# Reshaping a nanobody interface against a NifU domain protein

The target is a NIF system FeS cluster assembly NifU C-terminal domain-containing protein from Burkholderiaceae: MSAQLDDFRRALTPTREGLEAAGFDFEVSEVEGRMKLKVIAGAGACEDCLVPKSLFRDMAVAEIREAGLPERDFDIVYPVDGRRS

The starting binder is a nanobody: QVQLVESGGGLVQAGDSLRLSCAASGRTSSILGMGWFRQAPGKERERVASINLGDSETDYADSVKGRFTISRDNAKRTLYLQMNTLKPEDTAVYYCAAFEGVVFTYWGQGTQVTVSS

Structure prediction before any mutation:
């Protein structure tokens, strides 16, 4: 489990680095067999500058595919999701 | 490096239309998508519309759905925003932006759109 998550985390390195450079943190976790990609806003991060989730998903899928990993269903969580719920 | 230059802003009256253009130059082959943002005085910058260059999938803020249309001319490396039925609350500086990843990182200098009455 954790080693398999590490493979996905490595594949998503371009996404993580881009987020960190823009003031976000990025967490990859697994809950009940579903992978969760969570974006966390740092102080002063521009939350509206995040791409729409559909585009985020397309890029994450492409990065996973480029790494030769099997496609997995996953959830994407943006900072605004936590505040609205 | 990617350079983005907006044009087409101006002063119009409520109900009018405007079309904004954004010329992209430089290392544009790495760009995966583009979009339009706006910032009104005293407000935070907000995303208006975006387009994925791979499949032309678009996304719009709820406040502009049905009134604004984002499009692209691949041959000219130009992004457009057609703004119809303009309202005073659309008054803002409009910015062209582009992304290579999950955050918009390239920005133009902006073009002012002012909608009176």
């Amino acid at each position: 489990m954790s080693a398999q998550l590490d493979d996905f985390r490595r594949a998503l390195t371009p996404t993580r680095e881009g987020l960190e450079a823009a003031g976000f943190d990025f967490e990859v976790s697994e809950v009940e067999g579903r992978m969760k990609l969570k974006v966390i806003a740092g102080a002063g991060a521009c939350e509206d500058c995040l791409v729409p989730k559909s585009l985020f998903r397309d890029m994450a899928v492409a990065e996973i595919r480029e790494a030769g990993l099997p496609e997995r269903d996953f959830d994407i969580v943006y900072p605004v999701d936590g505040r609205r719920s | 490096q990617v350079q983005l230059v907006e044009s087409g802003g101006g002063l119009v009256q409520a109900g009018d239309s405007l079309r904004l253009s954004c010329a992209a130059s430089g290392r544009t082959s790495s760009i995966l998508g583009m979009g339009w943002f706006r910032q009104a005085p005293g407000k935070e910058r907000e995303r208006v519309a975006s387009i994925n260059l791979g499949d032309s999938e678009t996304d719009y803020a709820d406040s502009v759905k049905g009134r604004f249309t984002i499009s692209r001319d691949n041959a000219k490396r130009t992004l457009y925003l057609q703004m119809n039925t303009l309202k005073p609350e659309d008054t803002a500086v409009y910015y062209c932006a582009a992304f290579e990843g999950v955050v918009f990182t390239y920005w133009g200098q902006g073009t002012q759109v002012t909608v009176s009455s």

The site combines helical target residues, including Thr15, Leu19, Ala22, Cys49, Leu55, Phe56 and Met59, with a loop running from Leu50 to Pro52. It is largely nonpolar, with acidic Asp48 and Asp58 alongside. All three nanobody CDRs and part of the framework meet it. Residues are numbered sequentially along each chain, not by an antibody scheme.

Structures and outcomes alike are computed, not measured, with binding judged from predicted complexes. Each trial makes a substitution in the reference, the best design so far.

## CDR1 and the CDR3 phenylalanines

For M34L, the computed binding to the target is essentially unaltered. Neither methionine nor leucine at this CDR1 position keeps a steady contact with the target, so a similar nonpolar side chain plausibly changes little. Framework Phe37 loses contact with target Asp48 at no evident cost. The starting design remains the reference.

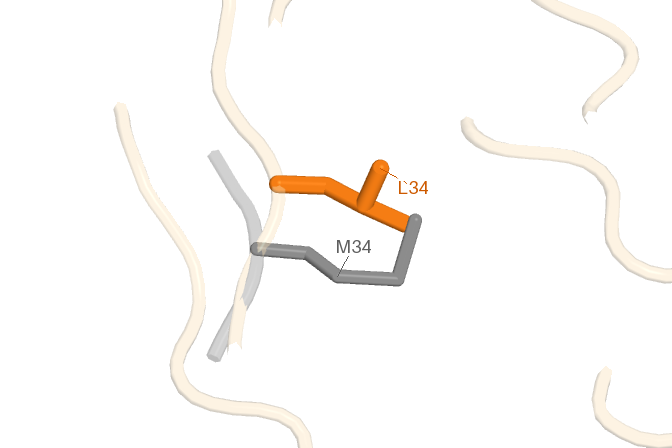
M34L, with no target residue near enough to draw; close-ups show the old side chain in gray, the new in orange and target residues in blue. Only one of the repeated predictions is pictured each time, with dashes for its possible hydrogen bonds; the text goes by what most predictions agree on, which may be fewer bonds.

For the F104S variant, the predicted strength of binding shrinks sharply. In CDR3, Phe104 rests against target Cys49 and Val51 and forms a backbone-to-backbone hydrogen bond with Cys49. With small, polar serine, the model finds no reliable placement, which suggests that the ring helps seat the loop. Phe104 stays.

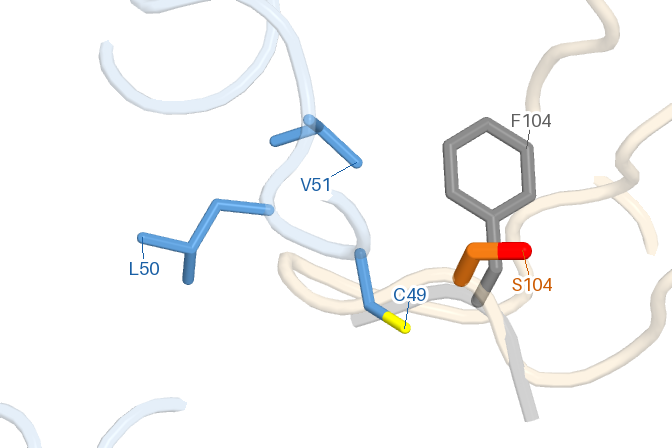
F104S with target Cys49, Leu50 and Val51.

F99A is predicted to be favorable for binding. Phe99, also in CDR3, lies against target Val51, Leu55 and Met59, whereas alanine only grazes Val51. Meanwhile, binder Val102 reaches target Met59, and binder Asn52 gains a hydrogen bond to target Asp58. The ring may have been crowding the interface, so that removing it lets its neighbors settle. This variant becomes the reference.

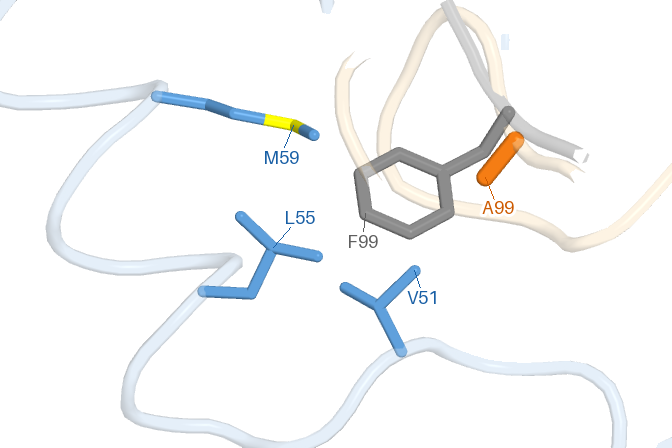
F99A with target Val51, Leu55 and Met59.

By the model's reckoning, the F104G variant is a far weaker binder than the reference. Phe104 now touches target Pro52 as well as Cys49 and Val51, and glycine leaves no trustworthy pose. Losing the nonpolar surface is a likely cause, perhaps compounded by a floppier backbone. The substitution is dropped.

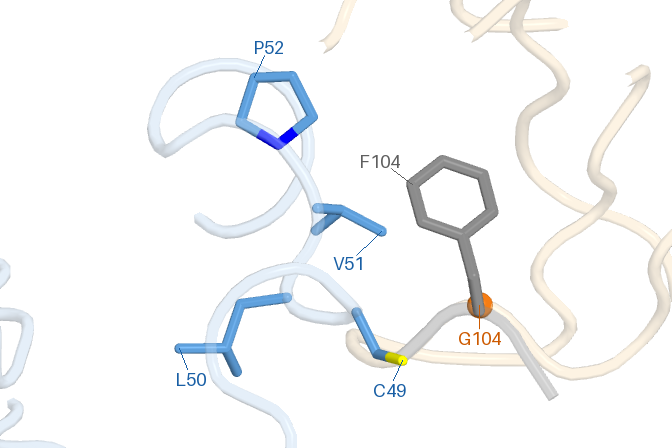
F104G with target Cys49, Leu50, Val51 and Pro52.

## Around target Ser54 and Leu55

No appreciable effect on affinity is expected from E57D. Glu57 in CDR2 only brushes target Ser54, while the shorter aspartate hydrogen bonds to it. Such a bond may gain little because both partners could otherwise bond to water. The reference keeps Glu57.

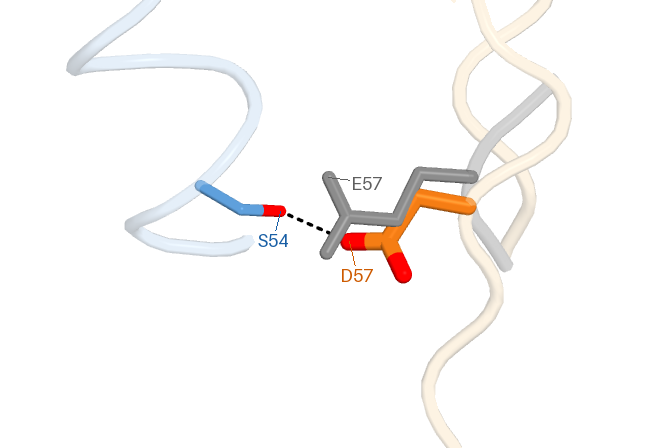
E57D with target Ser54.

The computed result for G33N is weaker binding. Gly33 in CDR1 makes only glancing contact with target Leu55, and asparagine presses against it more fully. Binder Arg47 gains a hydrogen bond to the backbone of target Asp48, while binder Asn52 loses its bond to Asp58. A polar amide may be a poor neighbor for leucine, despite the added contact. It is not carried forward.

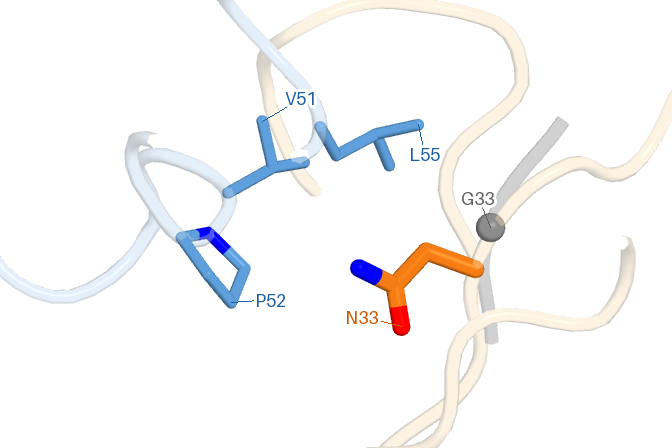
G33N with target Val51, Pro52 and Leu55.

## CDR3 against the target's helices

For the V102P variant, the modelled strength of binding grows. Val102 contacts target Thr15, Leu19, Val51, Phe56 and Met59. Proline gives up the packing with Val51 and Met59 but adds Gly18, and it keeps the backbone hydrogen bond to Val51. Next door, binder Val103 gains contact with target Phe24. Proline's ring probably fills this nonpolar spot while holding the loop in a suitable shape. The variant becomes the reference.

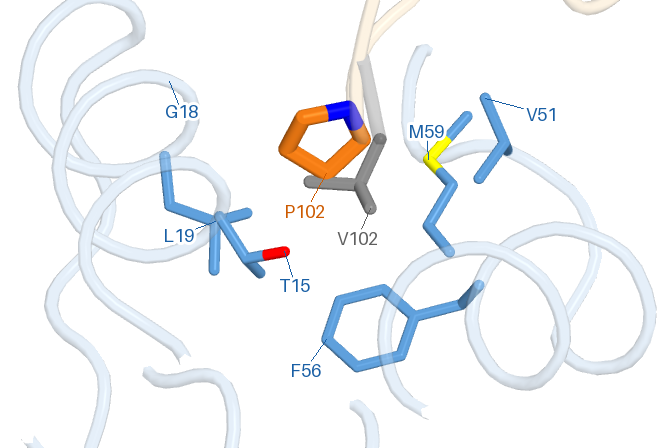
V102P with target Thr15, Gly18, Leu19, Val51, Phe56 and Met59.

P102G is predicted to be strongly unfavorable for binding. The backbone bond to target Val51 survives, but the packing against Thr15, Gly18, Leu19 and Phe56 disappears. Framework Phe37 and Trp107 also leave target Cys49, while binder Arg47 and Val103 pick up target Pro52 and Leu50, respectively. Evidently the hydrogen bond cannot make up for a missing side chain and a looser loop. Pro102 stays.

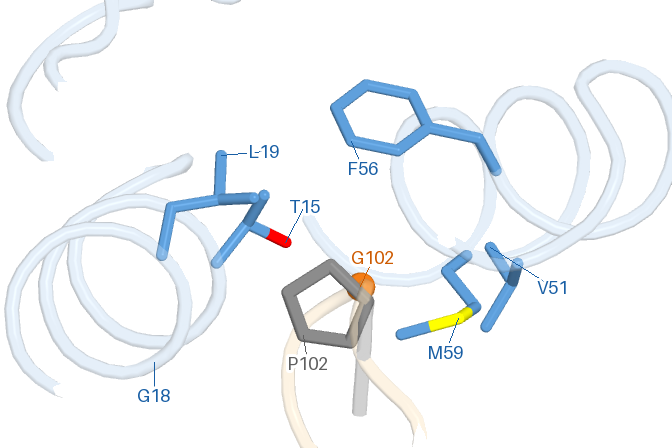
P102G with target Thr15, Gly18, Leu19, Val51, Phe56 and Met59.

The model rates the P102T variant a much weaker binder than the reference. Threonine keeps the backbone bond and touches target Leu19, Phe56 and Met59, but loses Thr15 and Gly18. Binder Val103 again gains target Leu50. Threonine resembles valine in shape, so the likely problem is its hydroxyl in nonpolar surroundings. It is set aside.

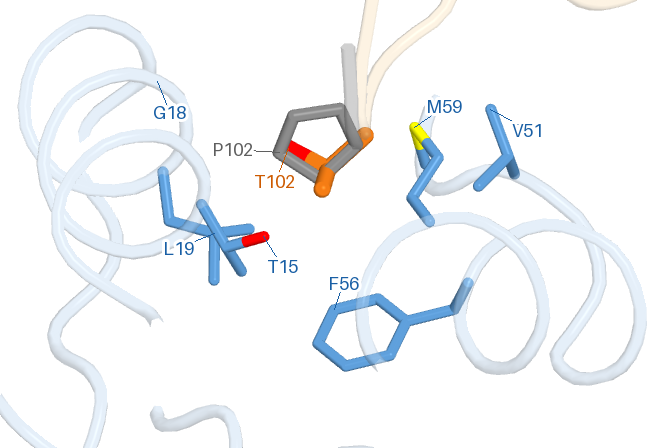
P102T with target Thr15, Gly18, Leu19, Val51, Phe56 and Met59.

## CDR1 and the patch around target Cys49

The expected effect of G33A on affinity is beneficial. Alanine, like glycine, only skims target Leu55. Binder Glu57 gains a hydrogen bond to target Ser54, and binder Asn52 loses its bond to Asp58. These contacts do not readily explain the gain. A methyl group may steady CDR1 without the bulk or polarity of asparagine. This variant is the new reference.

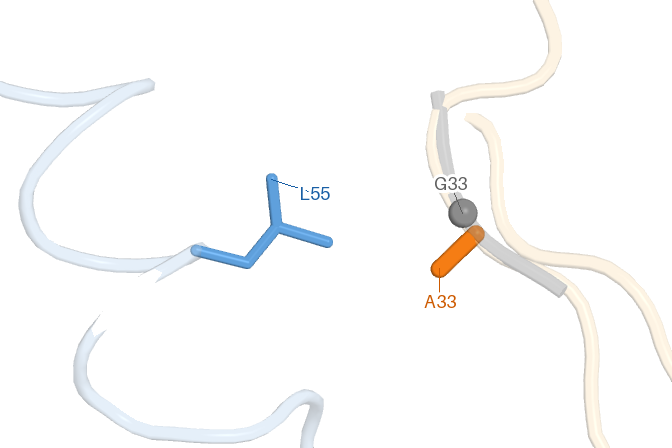
G33A with target Leu55.

For F104Q, the computation gives much weaker binding. Glutamine preserves the backbone bond to target Cys49 but not the packing against Cys49 and Val51. The framework loosens too: Phe37 leaves Cys49, and Arg47 loses its packing and backbone hydrogen bond with target Asp48. A long polar side chain apparently cannot replace the ring, and Phe104 is retained.

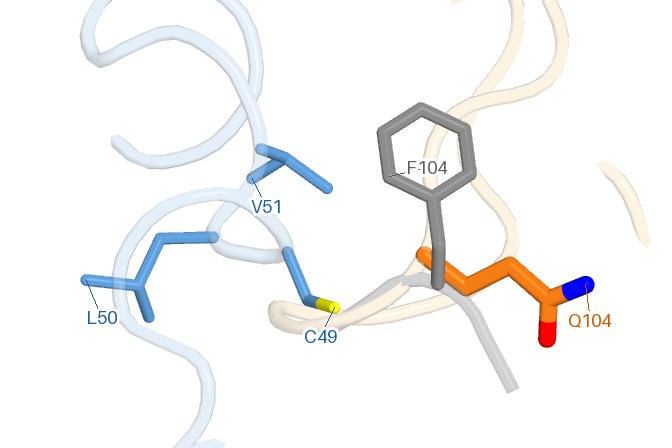
F104Q with target Cys49, Leu50 and Val51.

For the L32V variant, the predicted strength of binding holds about level. Leu32 in CDR1 lies against target Leu55 and Met59, while the shorter valine just reaches Leu55. Binder Arg47 also loses its packing with target Asp48, and binder Glu57 its bond to Ser54. These contacts therefore seem to contribute little. The reference is unchanged.

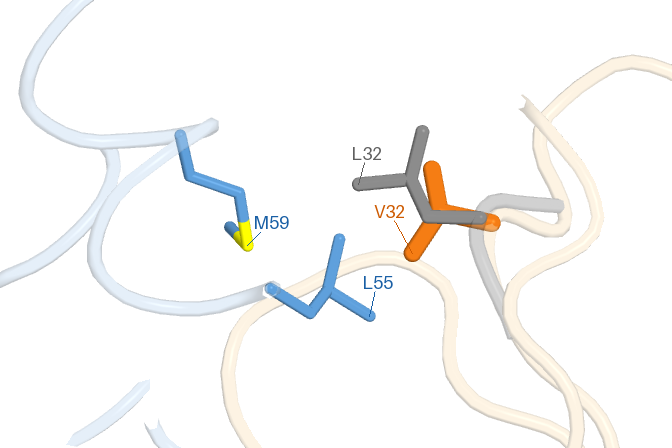
L32V with target Leu55 and Met59.

F104I is computed to be highly unfavorable for binding. Isoleucine keeps both the backbone bond and the packing with target Cys49, but misses Val51. Binder Phe37 and Arg47 lose the same contacts as with glutamine. Binder Asn52 regains its bond to target Asp58, though binder Glu57 comes close to that like charge. Being nonpolar appears insufficient here: the position probably needs the reach and flat shape of the ring. Phe104 stays.

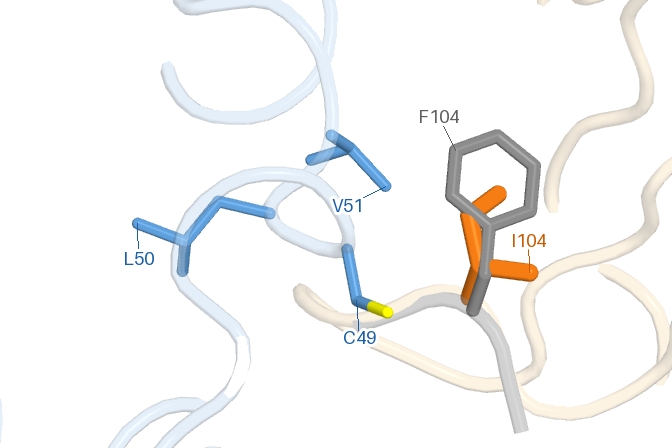
F104I with target Cys49, Leu50 and Val51.

## CDR3 positions 103 and 102, and CDR2

In the model, the V103M variant is a far weaker binder than the reference. Val103 nestles against target Ala22, Phe24 and Cys49. Methionine keeps these partners and adds Leu19 and Leu50, so the contacts alone do not account for the result. A long, flexible side chain may strain a space that suits compact valine. The substitution is not kept.

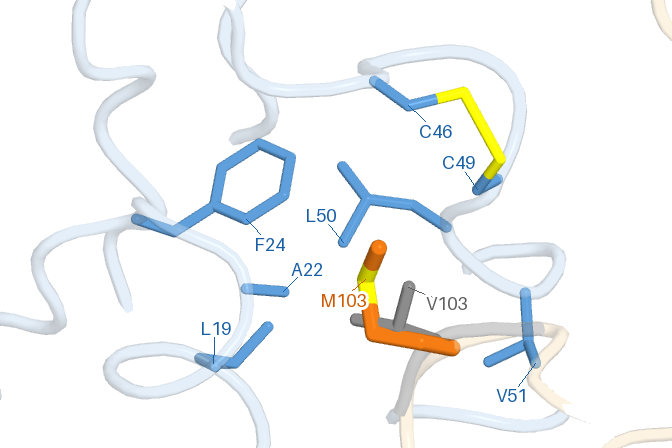
V103M with target Leu19, Ala22, Phe24, Cys46, Cys49, Leu50 and Val51.

The predicted effect of P102V on affinity is detrimental. In this reference, proline touches target Thr15, Gly18, Leu19, Phe56 and Met59. Valine trades Gly18 for packing with Val51 and keeps the backbone bond, while binder Val103 loses target Phe24. The reversal supports the earlier preference for proline, now with Ala33 present. Pro102 remains.

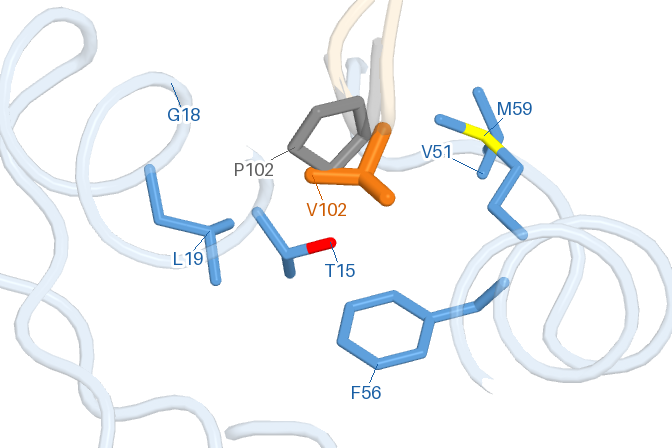
P102V with target Thr15, Gly18, Leu19, Val51, Phe56 and Met59.

Computed binding for E57S is about the same as for the reference. Binder Glu57 hydrogen bonds to target Ser54, whereas serine makes no lasting contact. Together with E57D, this suggests that neither the bond nor the negative charge matters much. Glu57 is kept.

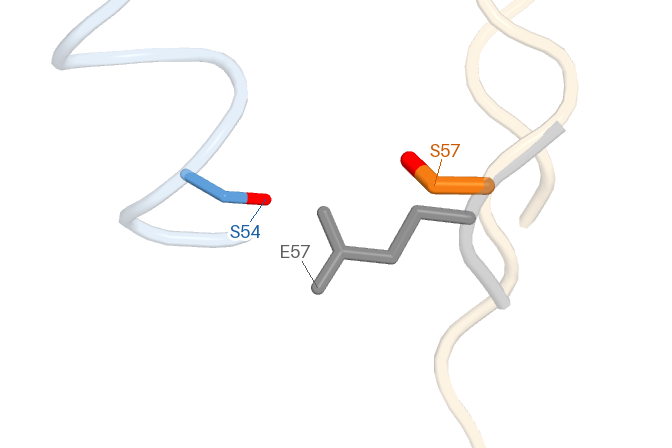
E57S with target Ser54.

## What this target wants from a binder

The best design is G33A+F99A+V102P, which has a confidently modelled interface and is predicted to bind far better than the start: QVQLVESGGGLVQAGDSLRLSCAASGRTSSILAMGWFRQAPGKERERVASINLGDSETDYADSVKGRFTISRDNAKRTLYLQMNTLKPEDTAVYYCAAAEGPVFTYWGQGTQVTVSS

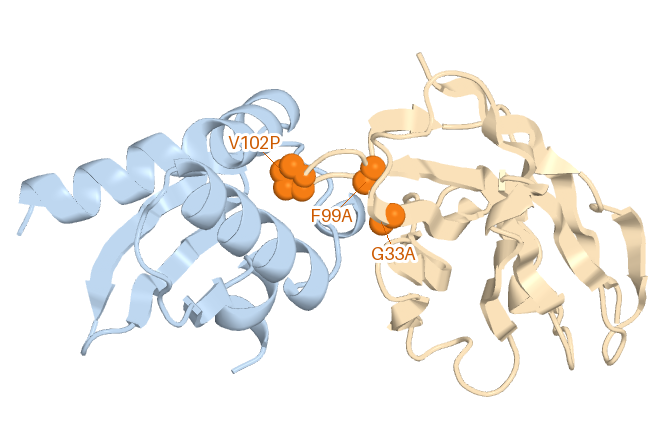
The whole final complex, with the target in pale blue, the binder in pale orange and side chains that differ from the start as orange spheres.

The predictions favor an interface carried by binder positions 102 to 104, with backbone hydrogen bonds to target Val51 and Cys49 and closely fitted nonpolar side chains. Position 102 does best with proline against the target's helices. Position 103 prefers compact valine beside target Ala22 and Phe24, and position 104 favors phenylalanine spanning target Cys49 and Val51. Framework Phe37, Arg47 and Trp107 border this patch, though none was substituted.

Near target Leu55, the predictions favor alanine at binder positions 33 and 99, while positions 32, 34 and 57 tolerate the changes tried. They argue against glycine or polar side chains at 102 and 104, isoleucine at 104, methionine at 103, asparagine at 33 and a ring at 99. On this surface, a snug fit appears to count for more than added contacts or peripheral hydrogen bonds.